Antibody side chains at the surface of SAV0488

This site on the Staphylococcus aureus UPF0213 protein SAV0488 mixes exposed tyrosines and leucines with charged side chains, so a binder must cover nonpolar surface while accommodating the charges beside it. Here the binder is an antibody Fv. All structures and binding effects below are inferred by computation, not observed.

Target sequence: MDSHFVYIVKCSDGSLYTGYAKDVNARVEKHNRGQGAKYTKVRRPVHLVYQEMYETKSEALKREYEIKTYTRQKKLRLIKER

Starting Fv: VH: EVQLVESGGGLVQPGGSLRLSCAASGFTFSSAFMNWVRQAPGKGLEWVGQILNEEYLYTTHYAESVKGRFTISRDDSKNSLYLQMNSLKTEDTAVYYCARMDLLTPSDEDYWGQGTTVTVSS VL: DIVMTQTPLSLSVTPGQPASISCKSSQSLVRENLNSNLNWVLQKPGQSPQRLIYEVSNRDSGVPDRFSGSGSGTDFTLKISRVEAEDVGVYYCMQMGLTHTFGQGTKLEIK

The predicted pose of the binder on its target:
Amino acid sequence: MDSHFVYIVKCSDGSLYTGYAKDVNARVEKHNRGQGAKYTKVRRPVHLVYQEMYETKSEALKREYEIKTYTRQKKLRLIKER
Amino acid sequence: EVQLVESGGGLVQPGGSLRLSCAASGFTFSSAFMNWVRQAPGKGLEWVGQILNEEYLYTTHYAESVKGRFTISRDDSKNSLYLQMNSLKTEDTAVYYCARMDLLTPSDEDYWGQGTTVTVSS
Amino acid sequence: DIVMTQTPLSLSVTPGQPASISCKSSQSLVRENLNSNLNWVLQKPGQSPQRLIYEVSNRDSGVPDRFSGSGSGTDFTLKISRVEAEDVGVYYCMQMGLTHTFGQGTKLEIK
Repeated sequence: MDSHFVYIVKCSDGSLYTGYAKDVNARVEKHNRGQGAKYTKVRRPVHLVYQEMYETKSEALKREYEIKTYTRQKKLRLIKER
Repeated sequence: EVQLVESGGGLVQPGGSLRLSCAASGFTFSSAFMNWVRQAPGKGLEWVGQILNEEYLYTTHYAESVKGRFTISRDDSKNSLYLQMNSLKTEDTAVYYCARMDLLTPSDEDYWGQGTTVTVSS
Repeated sequence: DIVMTQTPLSLSVTPGQPASISCKSSQSLVRENLNSNLNWVLQKPGQSPQRLIYEVSNRDSGVPDRFSGSGSGTDFTLKISRVEAEDVGVYYCMQMGLTHTFGQGTKLEIK
């Protein structure tokens, strides 16, 4: 079984960051070590608030793109309706 | 040198169909997100739609004014972008631009073609 | 769809004088990184459009520093500190999201 995740973390300034990973927990730890992304490095700590699982990388990346285009309000609704 | 060259414009009757092409060179076309933007005579710019790359499943998005009538496709082996326009209306009369614009990499340069003219008239 | 509203739709400026163009969006453009995908695009007479500014305030390569963008949320501004003859054309604000939309355009002319 191959698992691909789209996730959202909440940063220290309250901003939301959307990403892709095969192992979300490992990716969040990498963010918190300052080795994840330039955006999150200066906004640590971050914590996971949302994730979705897909069987293929392409499906996950398509969804990641869609979520990245959401306004903050729409992301908050997505997180809440989970 | 980056080039985007549109072709296929012309005169067509209302209700007709037309297929536009855009030939790309000078950048990695297969990785790019590609867009169509139009400009009616004497009017402003209107985004028509986009097509993503293979990694994003060639997903398309359209302006509401053209949804259901226009279809964007691409052929990465030919470095080509296409716009199939069906059920054309007089308000579709415009210069059509092919453009590289990428929401995910905004610091990368945008590229625009010189446009091809579509006239929808009886 | 997000509607982008520009003011003024036309302005005529003496060379060397400043110009200011306002752009308002129908919804907040705040995104995941708190940056707004709000661009400024110029179409000079007889030419294809060209982007000047991306993500509100970042100038593209080769754009003179007399151009500056600012704003947040729903309100954005393009300023030209000293207008030159080469600056004539139509300026559009543009938001990028799942779909993209342009403002109506602001025609800049020299007096």

Numbering is sequential along each chain. Antibody residues are marked VH or VL, and unmarked residues are the target's. Initially, VH gathers around the helical Tyr65, while CDR-L1 of VL reaches Leu16, Arg72 and Lys75. Each variant is built on and compared with the baseline, the best design so far.

1. VH tyrosine 56 goes to phenylalanine, VL glutamate 32 to methionine and VL leucine 34 to glutamate. VH Tyr56 rests against Tyr65, VL Glu32 meets Leu16 and pairs with Lys75, and VL Leu34 has no steady partner. The prediction is a large setback. No reliable placement emerges, so the loss of the charge pair is only a suspect.

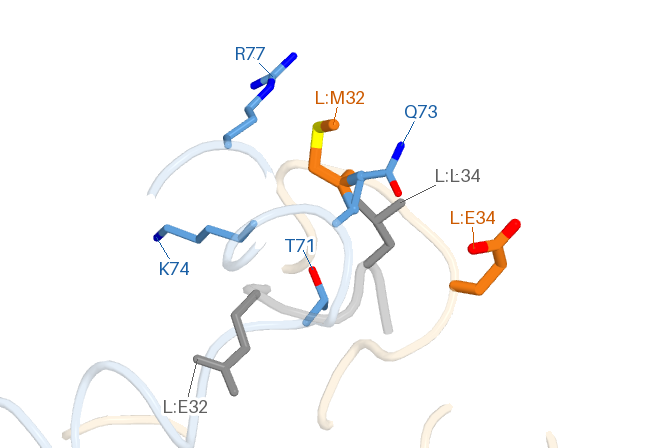
VL glutamate 32 to methionine and leucine 34 to glutamate, overlaid near Thr71, Gln73, Lys74 and Arg77, with old side chains gray, new ones orange and target residues blue. These views use one predicted model apiece and draw its polar contacts as dashes; only those that persist from model to model count as bonds in the text.

2. In VL, valine 30 goes to leucine, asparagine 33 to aspartate and leucine 34 to glutamate. The valine hydrogen-bonds to Arg72, backbone to backbone, the asparagine grazes Tyr39, and the leucine is free. This binder is a comparable predicted hit, and the baseline stays. VL Leu30 only brushes Thr71 and Arg72, and neither new carboxylate finds a firm partner, which may explain their tolerance.

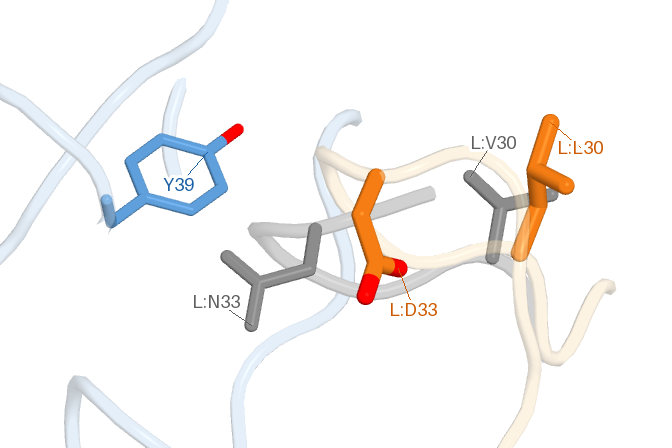
VL asparagine 33 to aspartate and valine 30 to leucine, overlaid, with Tyr39.

3. VH leucine 52 goes to methionine, VL glutamate 32 to threonine and VL glycine 97 to asparagine. The leucine lies against Tyr65, the glutamate pairs with Lys75, and the glycine skims Tyr65 and Thr69. The interface is expected to become much weaker. The complex cannot be modelled confidently, though a lost salt bridge or crowding at the former glycine could contribute.

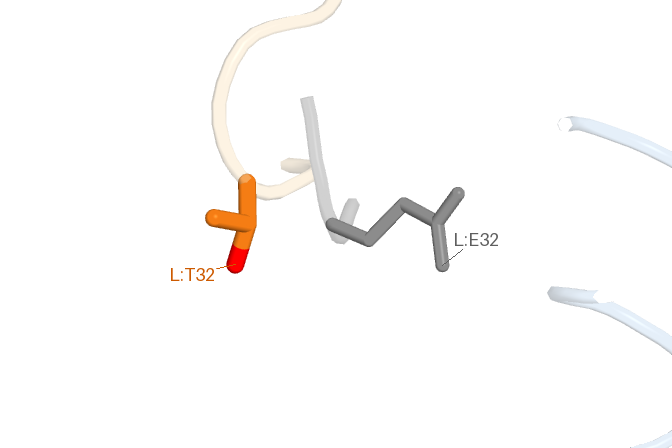
VL glutamate 32 to threonine, overlaid, with no target residue near enough to draw.

4. VH glutamine 50 goes to valine, VL glutamate 32 to phenylalanine and VL glycine 97 to leucine. The glutamine hydrogen-bonds to Tyr65, and the VL residues sit as just described. In sum, this is a large predicted setback. Again the binding mode is uncertain. Every steep decline so far involves replacing VL Glu32, although never alone.

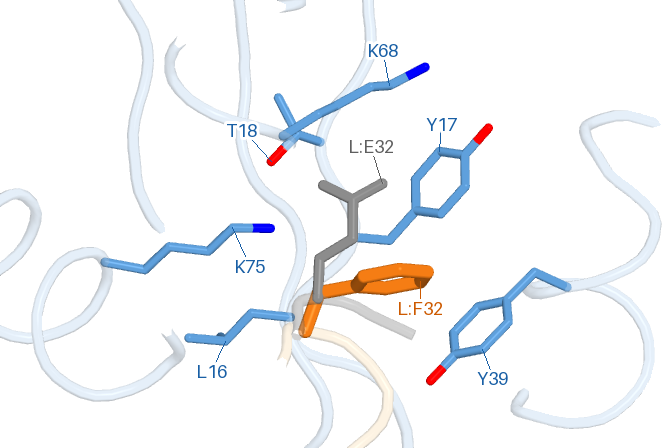
VL glutamate 32 to phenylalanine, with Leu16, Tyr17, Tyr39 and Lys75.

5. In VL, serine 28 goes to leucine, valine 30 to asparagine and arginine 31 to glutamine. The serine grazes Thr71, while the valine and arginine bond to the backbones of Arg72 and Thr69. Predicted binding is comparable to the baseline, which is retained. All three new residues make only glancing contact, but VH Glu55 gains a salt bridge to Lys57 and a hydrogen bond to Ser58, possibly in compensation.

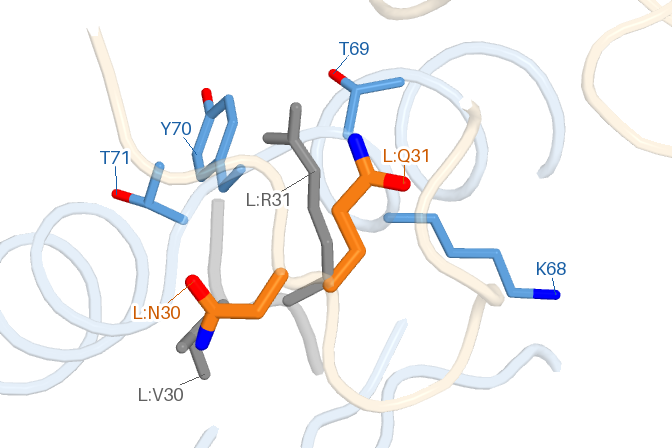
VL arginine 31 to glutamine and valine 30 to asparagine, beside Lys68 through Thr71.

6. VH leucine 57 goes to isoleucine, VL leucine 34 to glycine and VL methionine 96 to glutamine. Only VH Leu57 has steady partners, Ser58 and Lys62. The modelled interface becomes stronger, and all three replacements enter the baseline. VH Ile57 keeps Ser58 and trades Lys62 for Leu61, while the VL positions remain out of contact. This modest shift does not clearly explain the gain.

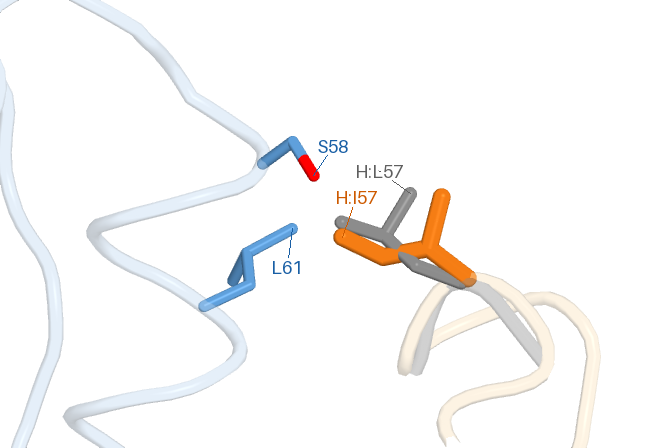
VH leucine 57 to isoleucine, overlaid, with Ser58 and Leu61.

7. VH glutamate 55 goes to valine, VL valine 30 to alanine and VL glutamate 32 to phenylalanine. The first brushes Leu61, the second bonds to the Arg72 backbone, and the third engages Leu16 and Lys75. The computed result is a large setback. The first two contacts survive, and VL Phe32 lies against Leu16 and Lys75 without a salt bridge. A phenyl ring apparently offers too little in exchange for the charge pair.

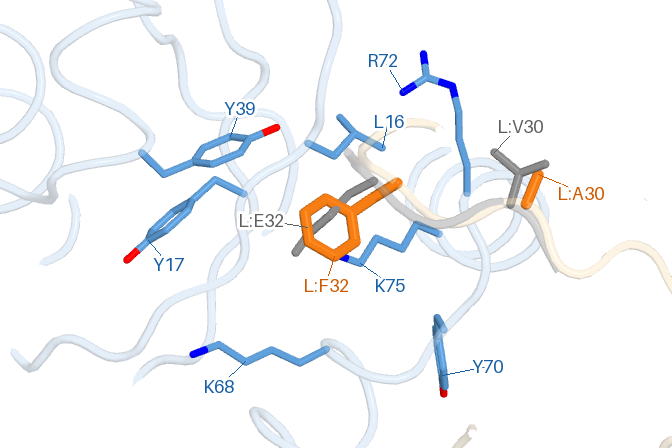
VL glutamate 32 to phenylalanine and valine 30 to alanine, with Leu16, Arg72 and Lys75.

8. VH tyrosine 56 goes to glutamate, VL valine 30 to glutamine and VL glutamate 32 to glycine. Their respective partners are Tyr65, the Arg72 backbone, and Leu16 with Lys75. This binder is a far weaker predicted hit than the baseline. It has no dependable placement, perhaps because side-chain packing is stripped from both ends of the site at once.

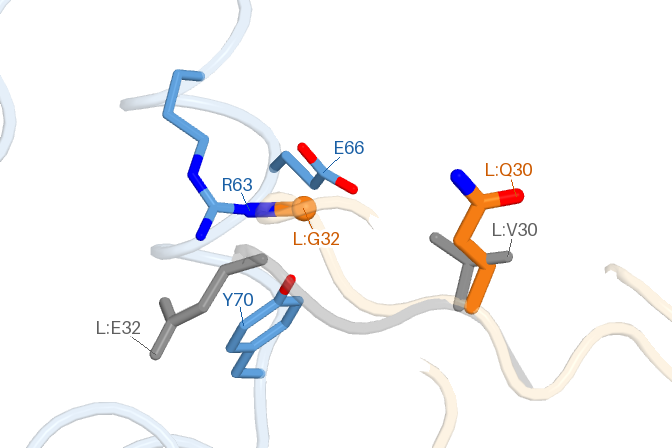
VL glutamate 32 to glycine and valine 30 to glutamine, overlaid, with Arg63, Glu66 and Tyr70.

9. In VH, glutamate 55 goes to tyrosine, isoleucine 57 back to leucine and threonine 59 to tryptophan. The glutamate grazes Leu61, the isoleucine covers Ser58 and Leu61, and the threonine meets Lys62. The interface is predicted to strengthen, and this becomes the baseline. VH Tyr55 now covers Leu61, VH Leu57 keeps Ser58, and VH Trp59 spans Lys62 and Tyr65. Broad rings plausibly bury more of this helix face, though their contributions are not separated.

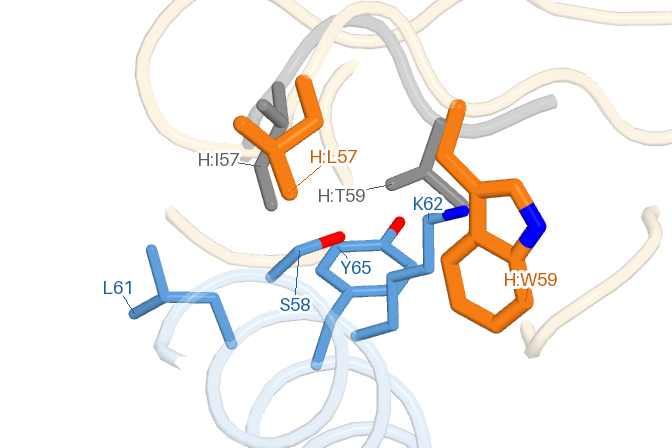
VH isoleucine 57 to leucine and threonine 59 to tryptophan, with Ser58, Leu61, Lys62 and Tyr65.

10. In VL, arginine 31 goes to methionine, glycine 34 to leucine and glutamine 96 to methionine. The arginine by now only skims Lys68 and Tyr70 through Arg72, and the others lack steady contacts. The prediction is a neutral change, so the baseline holds. VL Met31 settles on Thr69 and Tyr70, VL Leu34 on Ser15 and Arg72, and VL Met96 stays clear. The contacts do not explain why this extra packing brings no gain.

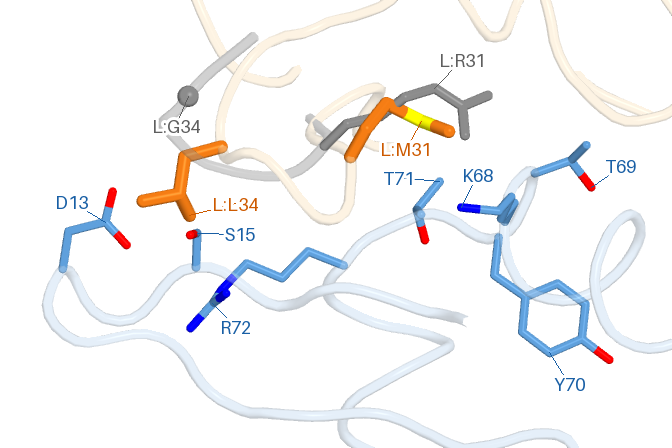
VL arginine 31 to methionine and glycine 34 to leucine, with Ser15, Thr69, Tyr70 and Arg72.

11. VH tyrosine 55 goes to leucine, VH tyrosine 56 to isoleucine and VL valine 30 to leucine. Both tyrosines cover Leu61, VH Tyr56 also meets Tyr65 and hydrogen-bonds to Glu64, and the valine holds the Arg72 backbone. Predicted binding falls far below the baseline. VL Leu30 keeps its bond and VH Ile56 still reaches Tyr65, but Leu61 is largely uncovered and the Glu64 bond disappears. The missing tyrosines are the likely cause, although CDR-L1 also loses polar contacts.

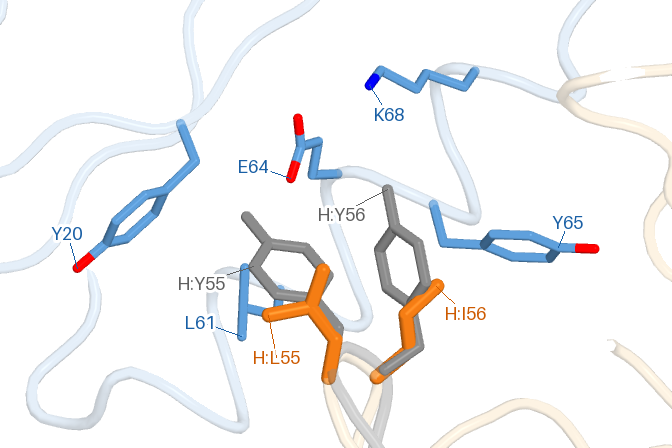
VH tyrosine 56 to isoleucine and tyrosine 55 to leucine, with Leu61, Glu64 and Tyr65.

12. In VL, arginine 31 goes to methionine, glutamate 32 to tryptophan and glycine 34 to leucine. The arginine and glycine touch little, whereas the glutamate now contacts Ser15, bonds to the Leu16 backbone and pairs with Arg72 and Lys75. The computed interface becomes stronger, and all three replacements are kept. VL Trp32 lies among Leu16, Tyr17, Tyr39 and Lys75, its backbone bonded to that of Leu16. VL Met31 covers Thr69 through Thr71, and VL Leu34 meets Asp13, Ser15 and Arg72. The indole may bury enough surface to repay the lost salt bridges where phenylalanine could not. Variant 10 supports this reading, but also differs at VL position 96.

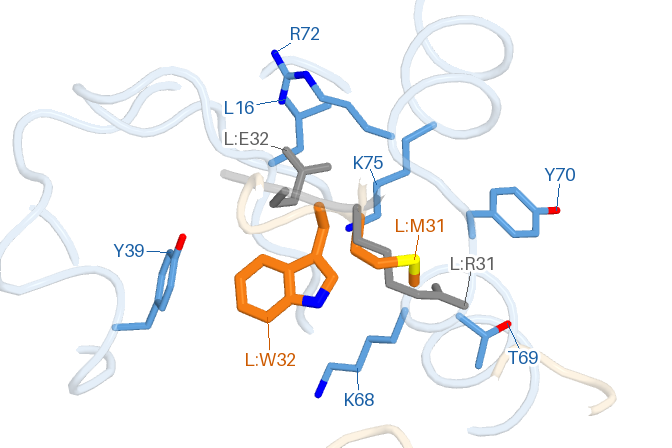
VL glutamate 32 to tryptophan and arginine 31 to methionine, with Leu16, Tyr39, Thr69 and Lys75.

13. VH tryptophan 59 goes to lysine, VL tryptophan 32 to tyrosine and VL asparagine 33 to tryptophan. The first spans Lys62 and Tyr65, the second occupies the Leu16 patch, and the third rests on Tyr39. Together they give a large predicted setback. With no trustworthy model of the complex, repulsion from Lys62, a smaller ring at Leu16 and crowding at Tyr39 all remain possible causes.

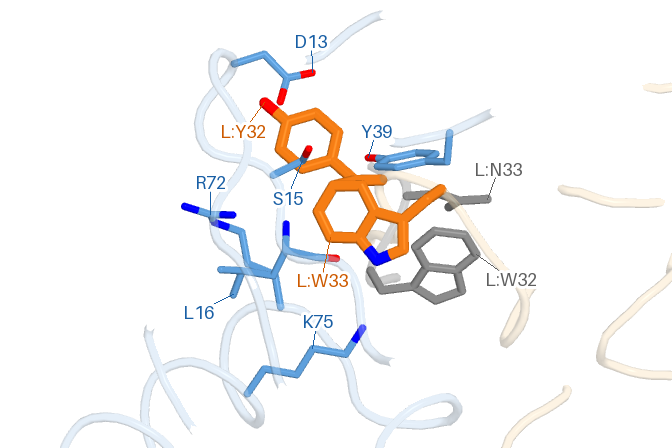
VL tryptophan 32 to tyrosine and asparagine 33 to tryptophan, overlaid, with Leu16, Tyr39 and Lys75.

14. VH phenylalanine 33 goes to valine, VH leucine 104 to phenylalanine and VL leucine 34 to tyrosine. Both VH residues contact Tyr65, the leucine also reaching Lys68, while VL Leu34 meets Asp13, Ser15 and Arg72. The binder is a comparable predicted hit and is not adopted. VH Val33 loses contact, VH Phe104 adds Thr69, and VL Tyr34 hydrogen-bonds to Arg72 and the backbones of Asp13 and Gly14. Gains and losses may cancel.

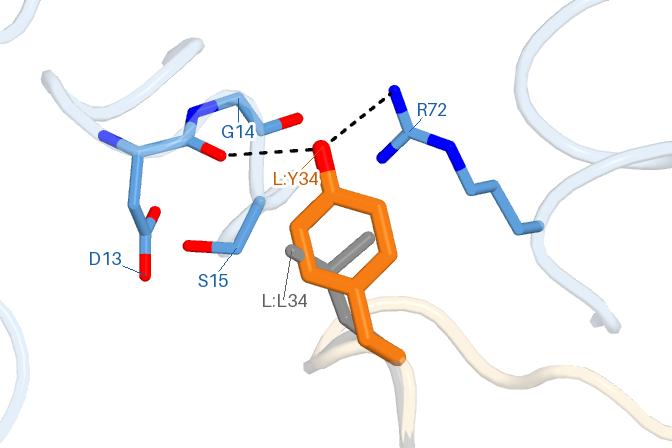
VL leucine 34 to tyrosine, with Asp13, Gly14, Ser15 and Arg72.

15. VH tyrosine 56 goes to phenylalanine, VL methionine 31 to histidine and VL tryptophan 32 to glutamate. The tyrosine covers Leu61 and Tyr65, the methionine Thr69 through Thr71, and the tryptophan the Leu16 patch. The interface is expected to weaken greatly. VL Glu32 regains the Lys75 salt bridge and bonds to Thr18, but VH Phe56 loses Leu61 and VL His31 merely brushes Lys68 and Arg72. The added polar bonds apparently cannot offset packing lost at all three positions.

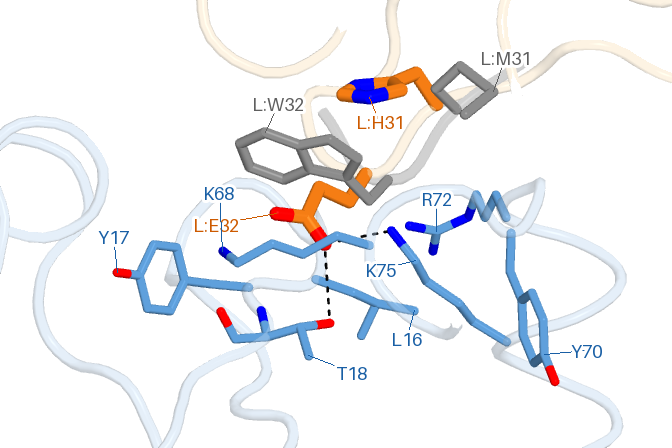
VL tryptophan 32 to glutamate and methionine 31 to histidine, with Leu16, Thr18, Arg72 and Lys75.

16. VH phenylalanine 33 goes to isoleucine, VH tryptophan 59 to threonine and VL valine 30 to leucine. The rings both meet Tyr65, the tryptophan also covers Lys62, and the valine holds Arg72. The predicted change is neutral, leaving the baseline in place. VH Ile33 and VL Leu30 preserve their contacts, while VH Thr59 only grazes Lys62. A new hydrogen bond from VH Tyr56 to Lys68 may compensate, or the tryptophan may be dispensable.

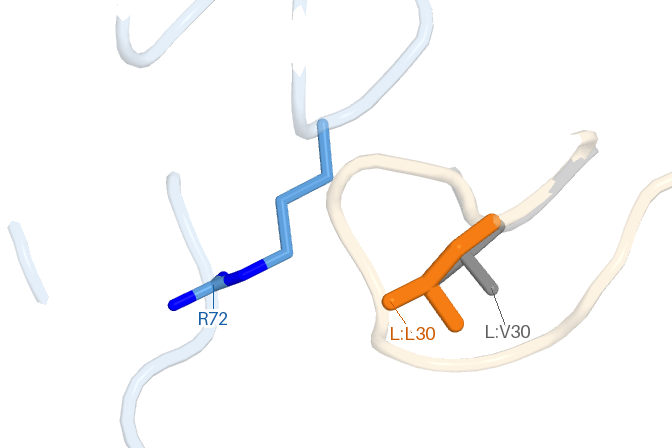
VL valine 30 to leucine, with Arg72.

The best design is variant 12, predicted to bind far better than the starting Fv. Its net replacements are VH Tyr55 and Trp59, and VL Met31, Trp32 and Gln96.

Final Fv: VH: EVQLVESGGGLVQPGGSLRLSCAASGFTFSSAFMNWVRQAPGKGLEWVGQILNEYYLYWTHYAESVKGRFTISRDDSKNSLYLQMNSLKTEDTAVYYCARMDLLTPSDEDYWGQGTTVTVSS VL: DIVMTQTPLSLSVTPGQPASISCKSSQSLVMWNLNSNLNWVLQKPGQSPQRLIYEVSNRDSGVPDRFSGSGSGTDFTLKISRVEAEDVGVYYCMQQGLTHTFGQGTKLEIK

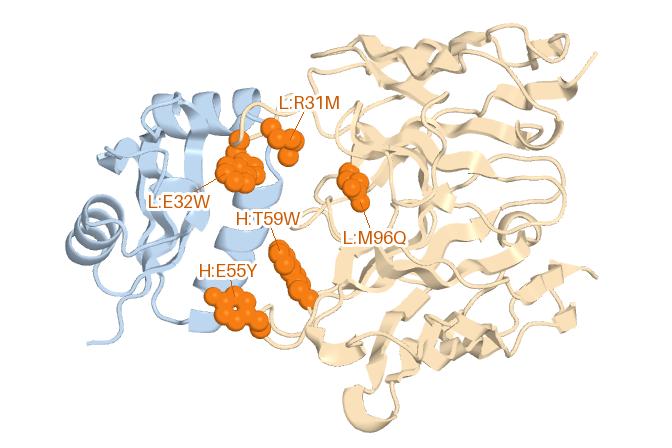
The whole final complex, with the target pale blue, the binder pale orange and side chains that differ from the start as orange spheres.

The predictions favor a binder that covers two patches. On the helix face around Leu61 and Tyr65, they favor tyrosines at VH 55 and 56, supported by nonpolar side chains at VH 52, 57 and 104. At the Leu16 patch, they favor tryptophan at VL 32 with its backbone hydrogen bond, flanked by VL Met31 along Thr69 through Thr71 and by leucine or tyrosine at VL 34. Glutamate paired with Lys75 is the fallback at VL 32, while VH 33, VH 59 and VL 30 allow some latitude.

They disfavor every other residue tried at VL 32, replacing VH Tyr56, and enlarging VL Gly97. Each of those changes comes with others, so the warnings are firmer for the combinations than for any single replacement.